# Shaping an antibody against desulfoferrodoxin

A glutamate on a short helix, flanked by a glycine and a lysine, marks this site on the bacterial protein desulfoferrodoxin. The binder is an antibody Fv. All structures and outcomes here are computed predictions, unverified by experiment.

Target: MTKAVEFYKCSLCGNVVEKIINGGGELVCCGQAMNLLKANSSDGAGEKHVPAVEVNGNVVSVKVGSVEHPMTEEHHIAFVVLVTEKTVQRVDLPHTGKPEAVFTLADDDKAVAAYEYCNLHGLWVAEI

Starting binder: VH: EVQLLESGPELVRLGASVKVSCKASGYDITFWSTYWVKQSHGKSLEWIGYIFAAGRKTSYNQKFKGKATLTVDKSSSTAFMHLNSLTSEDSAVYYCARLLLDSDVDYVESYWGQGTSVTVSS VL: DIVMTQAAPSVPVTPGESVSISCRSSKSLVNKFGNTVLYWFLQRPGQSPQLLIYRVSNRFSGVPDRFSGSGSGTAFTLRISKVEAEDVGVYYCMQNLKKPLTFGGGTKLDVK

Computed backbone of the complex, before any changes:
């Protein structure tokens, strides 16, 4: 059973949250409903946003994307999330480094999907 | 060497469908956008849409929504454009292209197929 | 849609002379990063389009330095110095600011 991940964003303040358990209520920030982020829906280039994933044994390497995304204060990849059959793992990225993350799987686990969040172009996903 | 090879000329009947192919060599077609462009005889170029298979992302010119459907087959390294309900206005040369024109990338790319002539007979 | 206008459908030129081809957009082509996303393509007789100039003034790989682009906002010019016989064809401007991507109507370079 693949874990579903849901991210929401406040369009006023920019808060990004993950809904870990769906209790059925509405998420509100800055006096209004938060927006559910749809992966791969913005008009950014897929070549630089869709995560490029390499699995080598229990090491999962994620680069964003096959064409390297810019990393500046104004335009960057803020975090990468690996979804496995058993876990959800997040690496926060400094805006001055490379848009890359490395994850380790437990012996009996399997990578399922990788997400990334661009501060200007939103949420993107690659299935593994 | 990056190359795009399109299928040959098509003569098709009014109201029928056609599927134009664009075989990519020298790269993994799923990780690069494939653009489709229409050129009616003696007229300018019109963007139809693009497909980026690795992200399951397509984008269409609204003019061609419902007319054109873009797909990619990874195993044959081929992009396809399906045109339905053909009319005489669909008679044109159709190009596929691999374009990277994003302004926040350090470089650009432009590779084009040779074009596929589609002629719709009444 | 952003309308791209090339007012001259053709421009006659004598080999060795210089020519300019104009393009106008219905809206400013400056994006949120400050880049102007205007492109020039050449289509030689019987051939596919080929990229000449990207983002107003940058020559694409393999394009001779006799080709240059200029302009800002909504008005753009492609300049060809010392025109050669192989420069014959139709020149198109294109914008990549907003979808749908749109091309100008083309300007045929008529080399005499």
């Amino acid at each position: 059973m693949t874990k579903a991940v849901e991210f929401y964003k406040c369009s006023l303040c920019g808060n990004v949250v993950e809904k870990i358990i769906n209790g059925g209520g509405e998420l509100v920030c800055c006096g209004q409903a938060m927006n559910l982020l749809k992966a791969n829906s913005s008009d950014g280039a897929g070549e630089k946003h869709v995560p490029a994933v390499e699995v080598n044994g229990n090491v999962v390497s994620v680069k964003v994307g096959s064409v390297e995304h810019p990393m500046t204060e104004e335009h960057h990849i803020a975090f990468v999330v690996l979804v496995t059959e058993k876990t959800v793992q997040r690496v926060d990225l400094p805006h001055t480094g490379k848009p890359e993350a490395v994850f380790t799987l437990a012996d009996d686990d399997k990578a399922v999907a990788a997400y990334e969040y661009c501060n200007l172009h939103g949420l993107w996903v690659a299935e593994i | 060497e990056v190359q795009l090879l399109e299928s040959g000329p098509e003569l098709v009947r009014l109201g029928a469908s056609v599927k134009v192919s664009c075989k990519a060599s020298g790269y993994d077609i799923t990780f690069w956008s494939t653009y489709w462009v229409k050129q009616s005889h003696g007229k300018s170029l019109e963007w139809i849409g693009y497909i980026f298979a690795a992200g399951r992302k397509t984008s269409y010119n609204q003019k061609f929504k419902g007319k054109a459907t873009l797909t990619v087959d990874k195993s044959s390294s081929t992009a396809f454009m399906h045109l339905n309900s053909l009319t005489s206005e669909d008679s044109a040369v159709y190009y596929c292209a691999r374009l990277l024109l994003d302004s926040d990338v350090d470089y650009v790319e432009s590779y084009w197929g040779q074009g596929t002539s589609v002629t719709v007979s009444s | 849609d952003i309308v791209m206008t090339q007012a001259a459908p053709s421009v006659p030129v004598t080999p060795g002379e210089s020519v300019s081809i104009s393009c106008r957009s219905s809206k400013s082509l400056v994006n949120k990063f400050g880049n102007t996303v205007l492109y020039w393509f050449l289509q030689r007789p019987g051939q596919s389009p080929q990229l000449l100039i990207y983002r107003v003034s940058n020559r694409f790989s393999g394009v001779p330095d006799r080709f240059s682009g200029s302009g800002s906002g909504t008005a753009f010019t492609l300049r060809i110095s010392k025109v050669e016989a192989e420069d014959v064809g139709v020149y198109y401007c294109m914008q990549n600011l907003k979808k749908p991507l749109t091309f100008g109507g083309g300007t045929k370079l008529d080399v005499k």

The prefixes H: and L: mark the binder's heavy and light chains, and unprefixed residues belong to the target. Numbering runs sequentially along each chain and follows no antibody scheme. Each variant is compared with the parent sequence, the best design so far.

## Around the Glu47 helix

H:Tyr50 grazes Gly44, H:Tyr107 grazes Val67, and L:Phe33 rests against His75 and Leu120. Does H:Y50L + H:Y107M + L:F33N disrupt association with the target?

Yes, predicted association is severely disrupted, and no reliable pose emerges. Removing these aromatic rings may cost packing or loop support, but their separate effects are unknown.

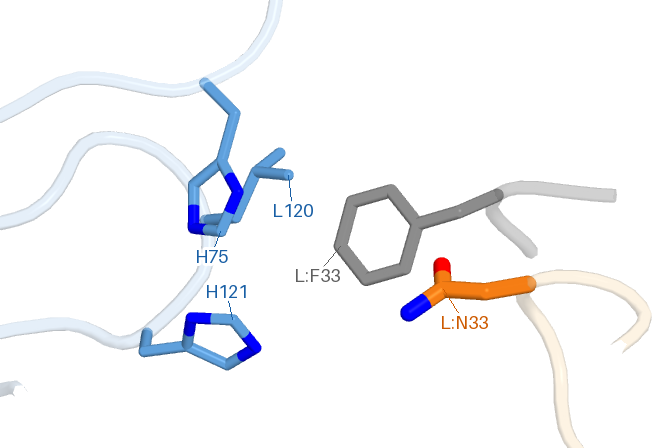
L:F33N near His75, Leu120 and His121, with the old side chain gray, the new one orange and target residues blue. These views use one predicted model apiece and draw its polar contacts as dashes; the text goes by what most predictions agree on, which may be fewer bonds.

H:Ser33, in CDR-H1, hydrogen-bonds to Glu47 through its backbone and side chain. Should H:S33T go into affinity maturation?

Not on this parent sequence: it seems to undermine modelled binding greatly, leaving the binder's placement uncertain. Threonine keeps the hydroxyl, and the contacts do not explain so large a loss.

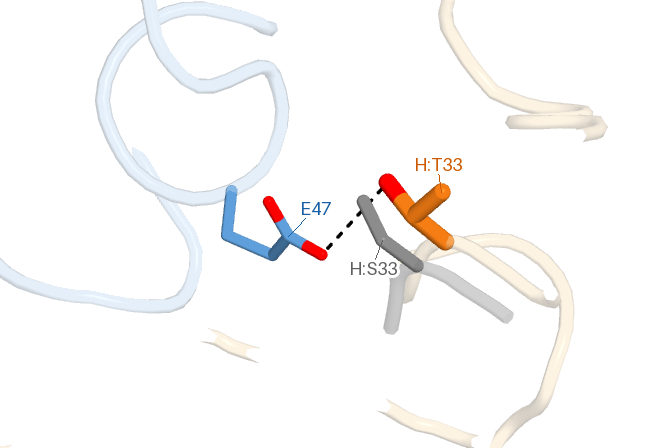
H:S33T beside Glu47.

H:Trp32 lies against Glu47 and Val67, while H:Leu99 brushes Glu47. H:Lys57 hydrogen-bonds to the Ser42 backbone and leans on Trp124. Would H:W32M + H:K57R + H:L99S tighten or loosen the grip?

It is predicted to loosen it sharply, with no dependable complex. Losing the broad indole could matter, as could reshaping the charged group at H:57, but no substitution is tested alone.

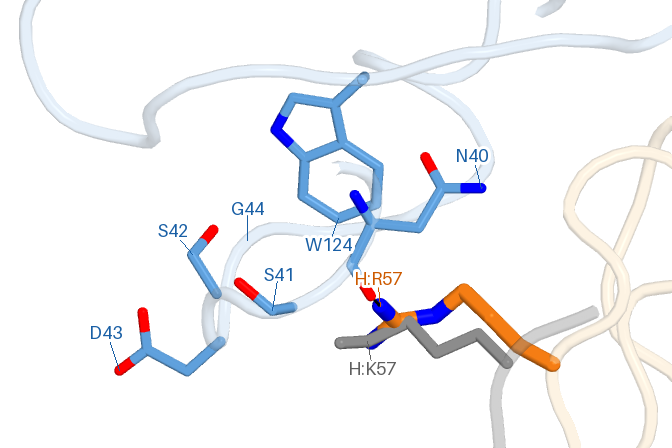
H:K57R beside Trp124 and the loop from Asn40 to Gly44.

## The Asn40 loop and the central contacts

H:Phe31 skims Glu47 and Ser66, the H:Gly55 backbone hydrogen-bonds to Asn40, and L:Lys99 just reaches Asp43. Is H:F31H + H:G55A + L:K99R cause for worry?

No, it is expected to enhance binding, and this variant becomes the parent sequence. H:Ala55 packs against Asn40 in place of the hydrogen bond. H:His31 lightly touches Glu47, Val50, Pro51 and Ser66, while L:Arg99 makes no lasting contact. The added methyl may improve the fit, but the gain belongs to the combination.

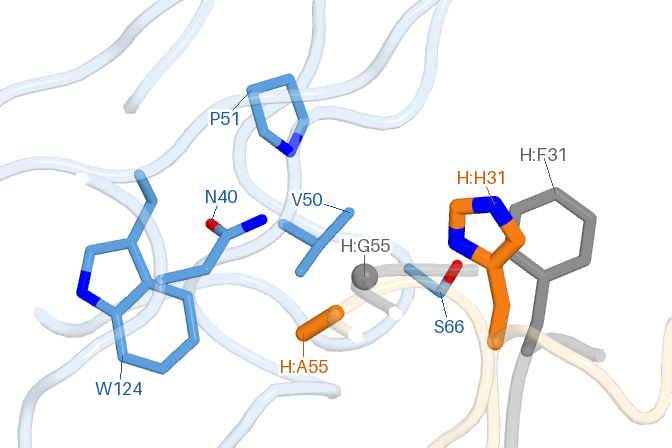
H:G55A and H:F31H with Asn40, Val50, Pro51, Ser66 and Trp124.

H:Lys57 still spans the Ser42 backbone and Trp124. Does H:K57Y disrupt association?

Yes, computed association suffers greatly, and no convincing pose remains. A rigid phenol probably cannot imitate lysine, whose flexible stem can lie along a ring while its amine reaches a backbone carbonyl.

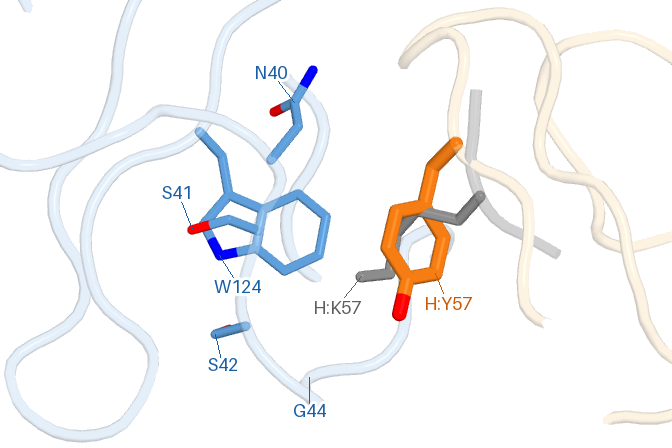
H:K57Y near Asn40, Ser42 and Trp124.

H:Phe52 covers Gly46, Glu47 and Val50. H:Asp104 forms a salt bridge with Lys48 and a hydrogen bond with His75, and H:Val105 sits against Lys48 and Val67. Should H:F52W + H:D104I + H:V105Q go forward?

No; predicted binding is far weaker, with no trustworthy pose. Crowding at the helix, a lost charge pair and a polar group in a hydrophobic contact are all plausible causes.

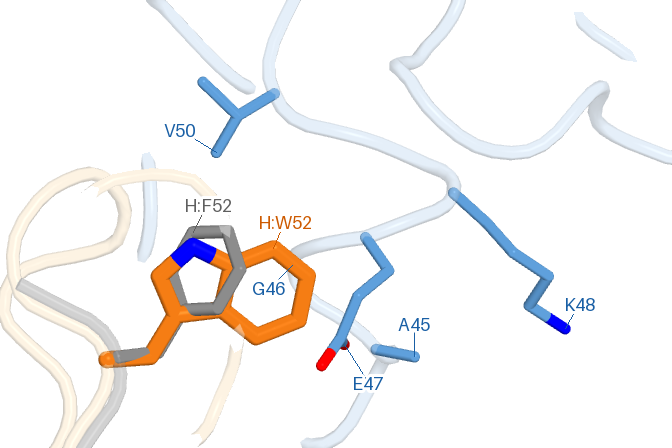
H:F52W laid onto the parent's pose, near Gly46, Glu47 and Val50.

H:Ser33 holds Glu47 through hydrogen bonds. Would H:S33H tighten or loosen the grip?

Loosen it, according to the prediction. Histidine preserves the hydrogen bonding and adds packing against Glu47, while H:Leu100 trades its Val67 contact for Glu47. The larger ring may disturb the surrounding fit despite the added contact.

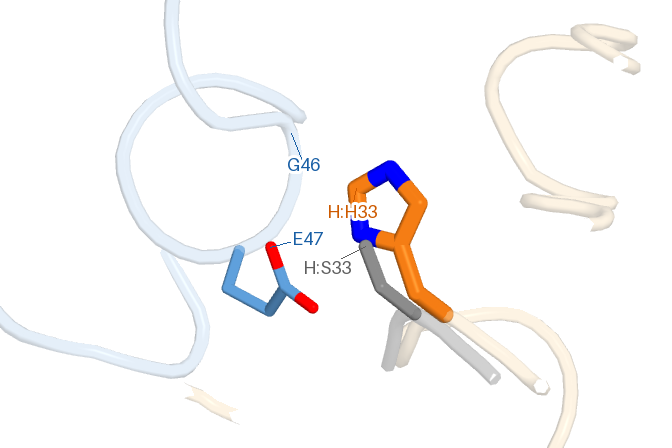
H:S33H beside Gly46 and Glu47.

H:Val105, in CDR-H3, nestles against Lys48 and Val67. Is there reason to worry about H:V105I?

No, it seems to leave modelled binding alone, and the parent sequence keeps valine. Isoleucine touches the same partners, and H:Leu100 gains contact with Glu47. There appears to be room for an extra carbon but little reward for it.

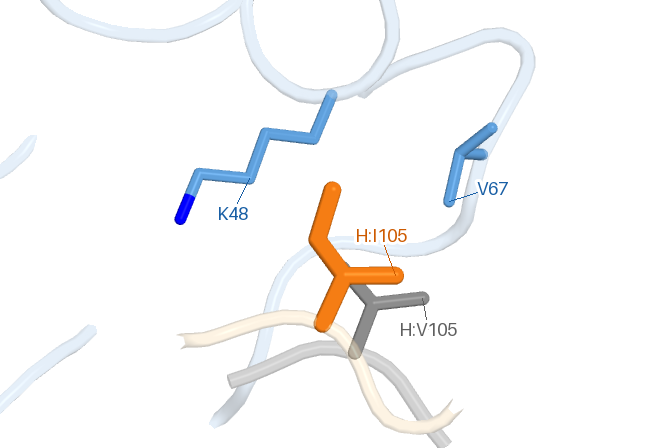
H:V105I with Lys48 and Val67.

## The Val50 and Ser66 edge

H:His31 makes only glancing contact with Glu47, Val50, Pro51 and Ser66. Does H:H31R disrupt association?

No, predicted association is promoted, and this variant becomes the parent sequence. Arginine hydrogen-bonds to Ser66 and to the backbones of Val50 and Pro51, and packs against Val50 and Ala52. Its length probably brings the guanidinium to carbonyls that histidine cannot engage. A basic side chain can thus find good partners without an acidic residue.

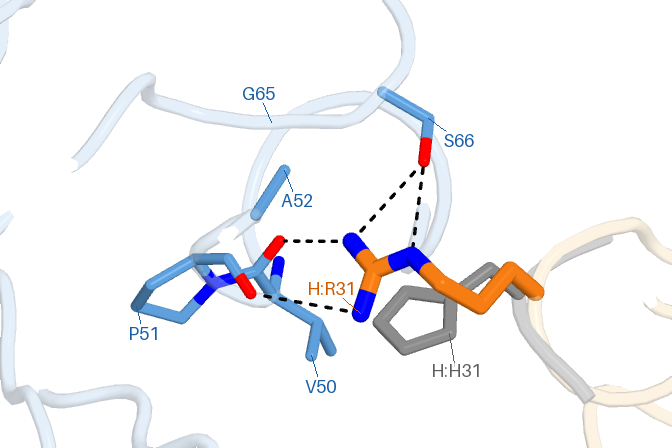
H:H31R among Val50, Pro51, Ala52, Gly65 and Ser66.

H:Arg31 now holds that edge, H:Phe52 covers the helix, and H:Asp102 forms a salt bridge with Lys48. Should H:R31Q + H:F52W + H:D102T enter affinity maturation?

No; it seems to undermine computed binding badly, and the binder finds no clear placement. Shorter reach at H:31, extra bulk at H:52 and lost charge at H:102 could each contribute.

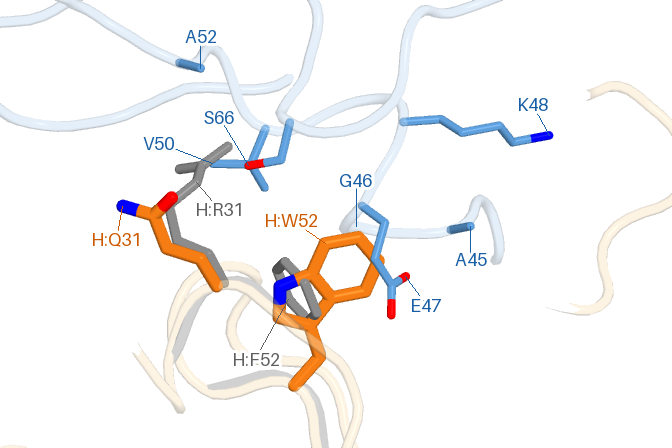
H:R31Q and H:F52W laid onto the parent's pose, near Gly46, Glu47, Val50 and Ser66.

H:Arg31 bonds to Val50, Pro51 and Ser66, H:Phe52 lies over Gly46, Glu47 and Val50, and L:Phe33 meets His75. Would H:R31K + H:F52L + L:F33D tighten or loosen the grip?

The modelled grip loosens greatly. H:Lys31 only brushes Glu47 and Ser66, H:Leu52 keeps just Gly46, and L:Asp33 has no stable partner. Elsewhere, packing against Trp124 and Pro70 is lost, although H:Ala55 gains a backbone hydrogen bond to Asn40 and H:Arg56 a salt bridge to Glu127. Positive charge alone apparently does not reproduce arginine's contacts, but its share of the loss is unknown.

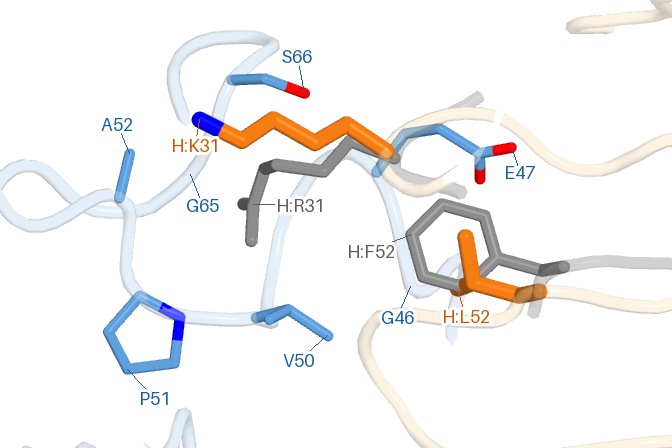
H:R31K and H:F52L with Gly46, Glu47, Val50, Pro51 and Ser66.

## Between Trp124 and the helix

H:Lys57, in CDR-H2, contacts Trp124 and the Ser42 backbone. Should H:K57A worry a designer?

Yes, binding is predicted to worsen. Alanine makes no persistent target contact. Since trimming the side chain also hurts, lysine's own interactions probably matter, beyond any crowding that tyrosine causes.

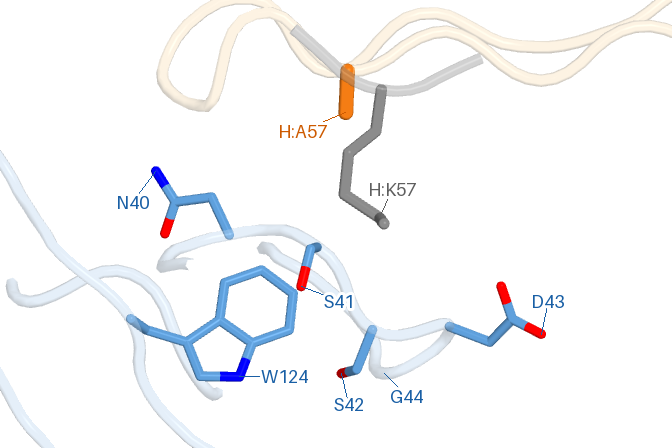
H:K57A beside Trp124 and the loop from Asn40 to Gly44.

H:Arg31 engages the Val50 edge, H:Phe52 rests on the helix, and H:Tyr107 grazes Val67. Does H:R31Y + H:F52T + H:Y107W disrupt association?

Yes, predicted association falls steeply, with no credible pose. Giving up arginine's hydrogen bonding and phenylalanine's broad face together is a likely cause, though the larger ring at H:107 may contribute.

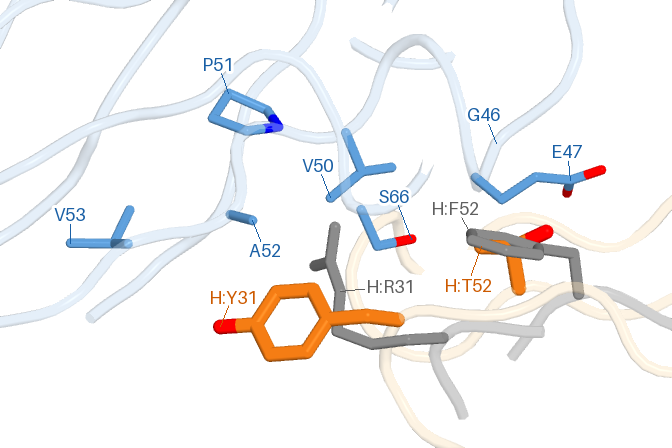
H:R31Y and H:F52T near Gly46, Glu47, Val50, Ala52 and Ser66.

H:Ser33 still hydrogen-bonds to Glu47, now with H:Arg31 nearby. Should H:S33H go forward in this setting?

No; it again seems to weaken predicted binding. Histidine bonds to Glu47 and presses against it, and H:Arg56 gains a salt bridge to Glu127, but H:Asp104 loses its packing against Pro70. As before, accommodating the ring may shift other contacts.

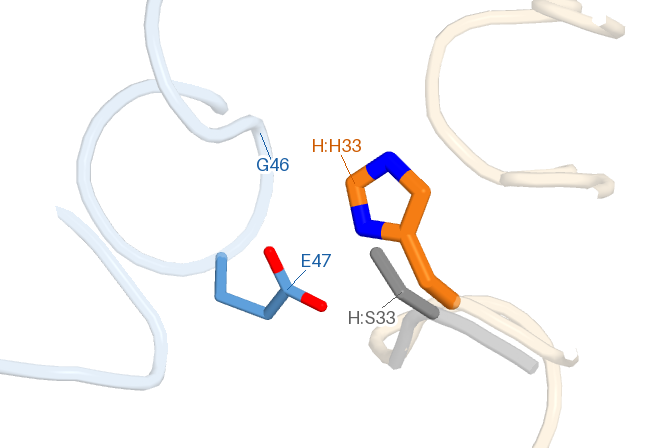
H:S33H with Gly46 and Glu47.

H:Lys57 reaches Ser42 and Trp124, H:Asp102 pairs with Lys48, and L:Phe33 rests on His75. Would H:K57N + H:D102Q + L:F33T tighten or loosen the grip?

It is expected to loosen it greatly. H:Asn57 bonds to the Asn40 backbone instead, and H:Gln102 lies against Ala45 and Lys48 without a salt bridge. L:Thr33 merely skims His75 and Leu120, while L:Arg99 gains contact with Asp43. The new contacts probably cannot repay the combined loss of charge pairing and packing.

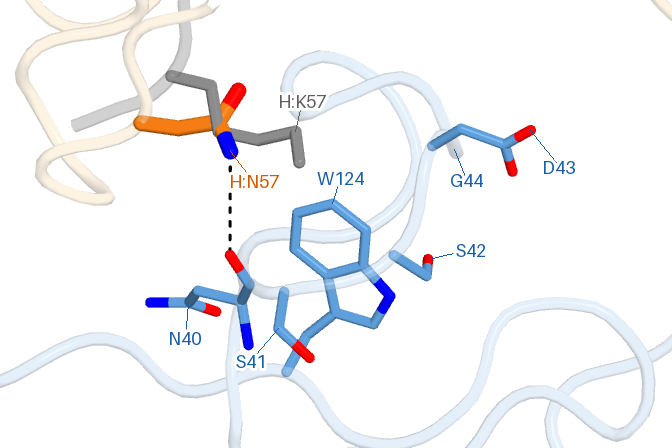
H:K57N near Asn40, Ser42 and Trp124.

H:Ser33 bonds to Glu47 in a parent sequence that now carries H:Arg31, H:Ala55 and L:Arg99. Is H:S33T a worry here?

No, computed binding seems unchanged, and serine stays. Threonine preserves the hydrogen bonds to Glu47. The same substitution is very damaging in the starting design, so the intervening changes may steady the interface enough to tolerate its methyl.

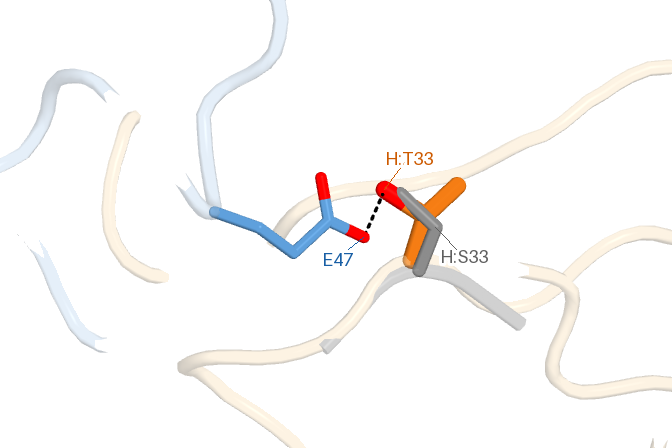
H:S33T next to Glu47.

H:Ser33 bonds to Glu47, H:Phe52 covers Gly46, Glu47 and Val50, and H:Asp102 pairs with Lys48. Should H:S33Q + H:F52I + H:D102S go into affinity maturation?

No; predicted binding drops sharply, and no pose is convincing. All three substitutions alter contacts with the helix, so the damage may be cumulative.

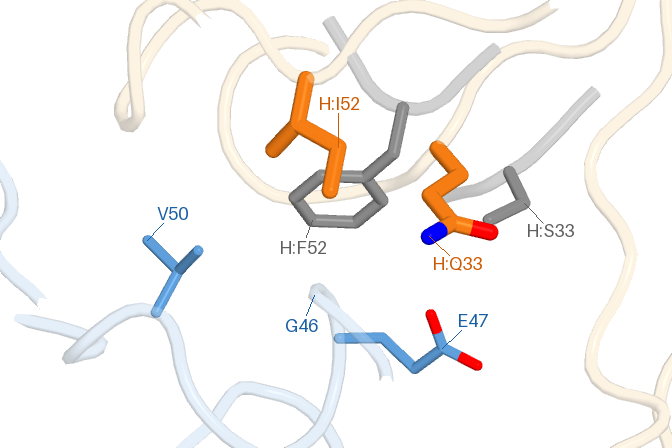
H:F52I and H:S33Q beside Gly46, Glu47 and Val50.

## The whole interface

The best design carries H:F31R + H:G55A + L:K99R relative to the start. Its predicted binding is far better than the starting binder's, and its interface is modelled with moderate confidence.

Final binder: VH: EVQLLESGPELVRLGASVKVSCKASGYDITRWSTYWVKQSHGKSLEWIGYIFAAARKTSYNQKFKGKATLTVDKSSSTAFMHLNSLTSEDSAVYYCARLLLDSDVDYVESYWGQGTSVTVSS VL: DIVMTQAAPSVPVTPGESVSISCRSSKSLVNKFGNTVLYWFLQRPGQSPQLLIYRVSNRFSGVPDRFSGSGSGTAFTLRISKVEAEDVGVYYCMQNLKRPLTFGGGTKLDVK

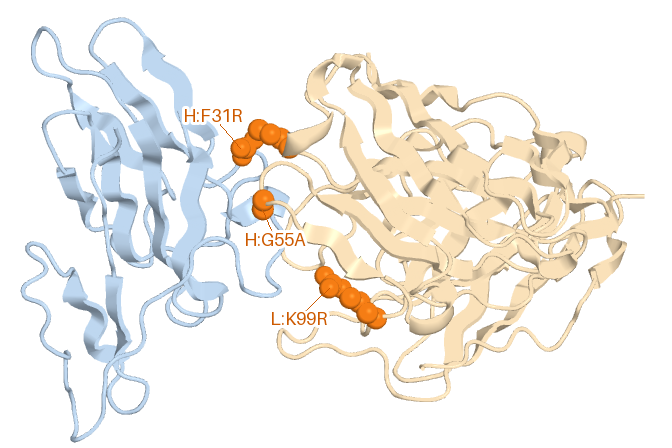
The final complex, with the target pale blue, the binder pale orange and side chains that differ from the start as orange spheres.

The predictions most clearly favor arginine at H:31, reaching Ser66 and the Val50 and Pro51 backbones, and lysine at H:57, spanning Ser42 and Trp124. At H:33 they favor a small hydrogen-bond donor for Glu47, with serine the safest choice and threonine dependent on its setting. Either valine or isoleucine suits H:105 beside Val67.

Evidence from combined substitutions is less direct. It favors keeping H:Trp32 and H:Phe52 as aromatic cover around Glu47, acidic H:Asp102 and H:Asp104 beside Lys48, and L:Phe33 against His75. H:Ala55 fits against Asn40, though neither it nor L:Arg99 has a separately established benefit.

The predictions argue against histidine at H:33, tyrosine or alanine at H:57, and replacing several of the aromatic and charged contact residues at once.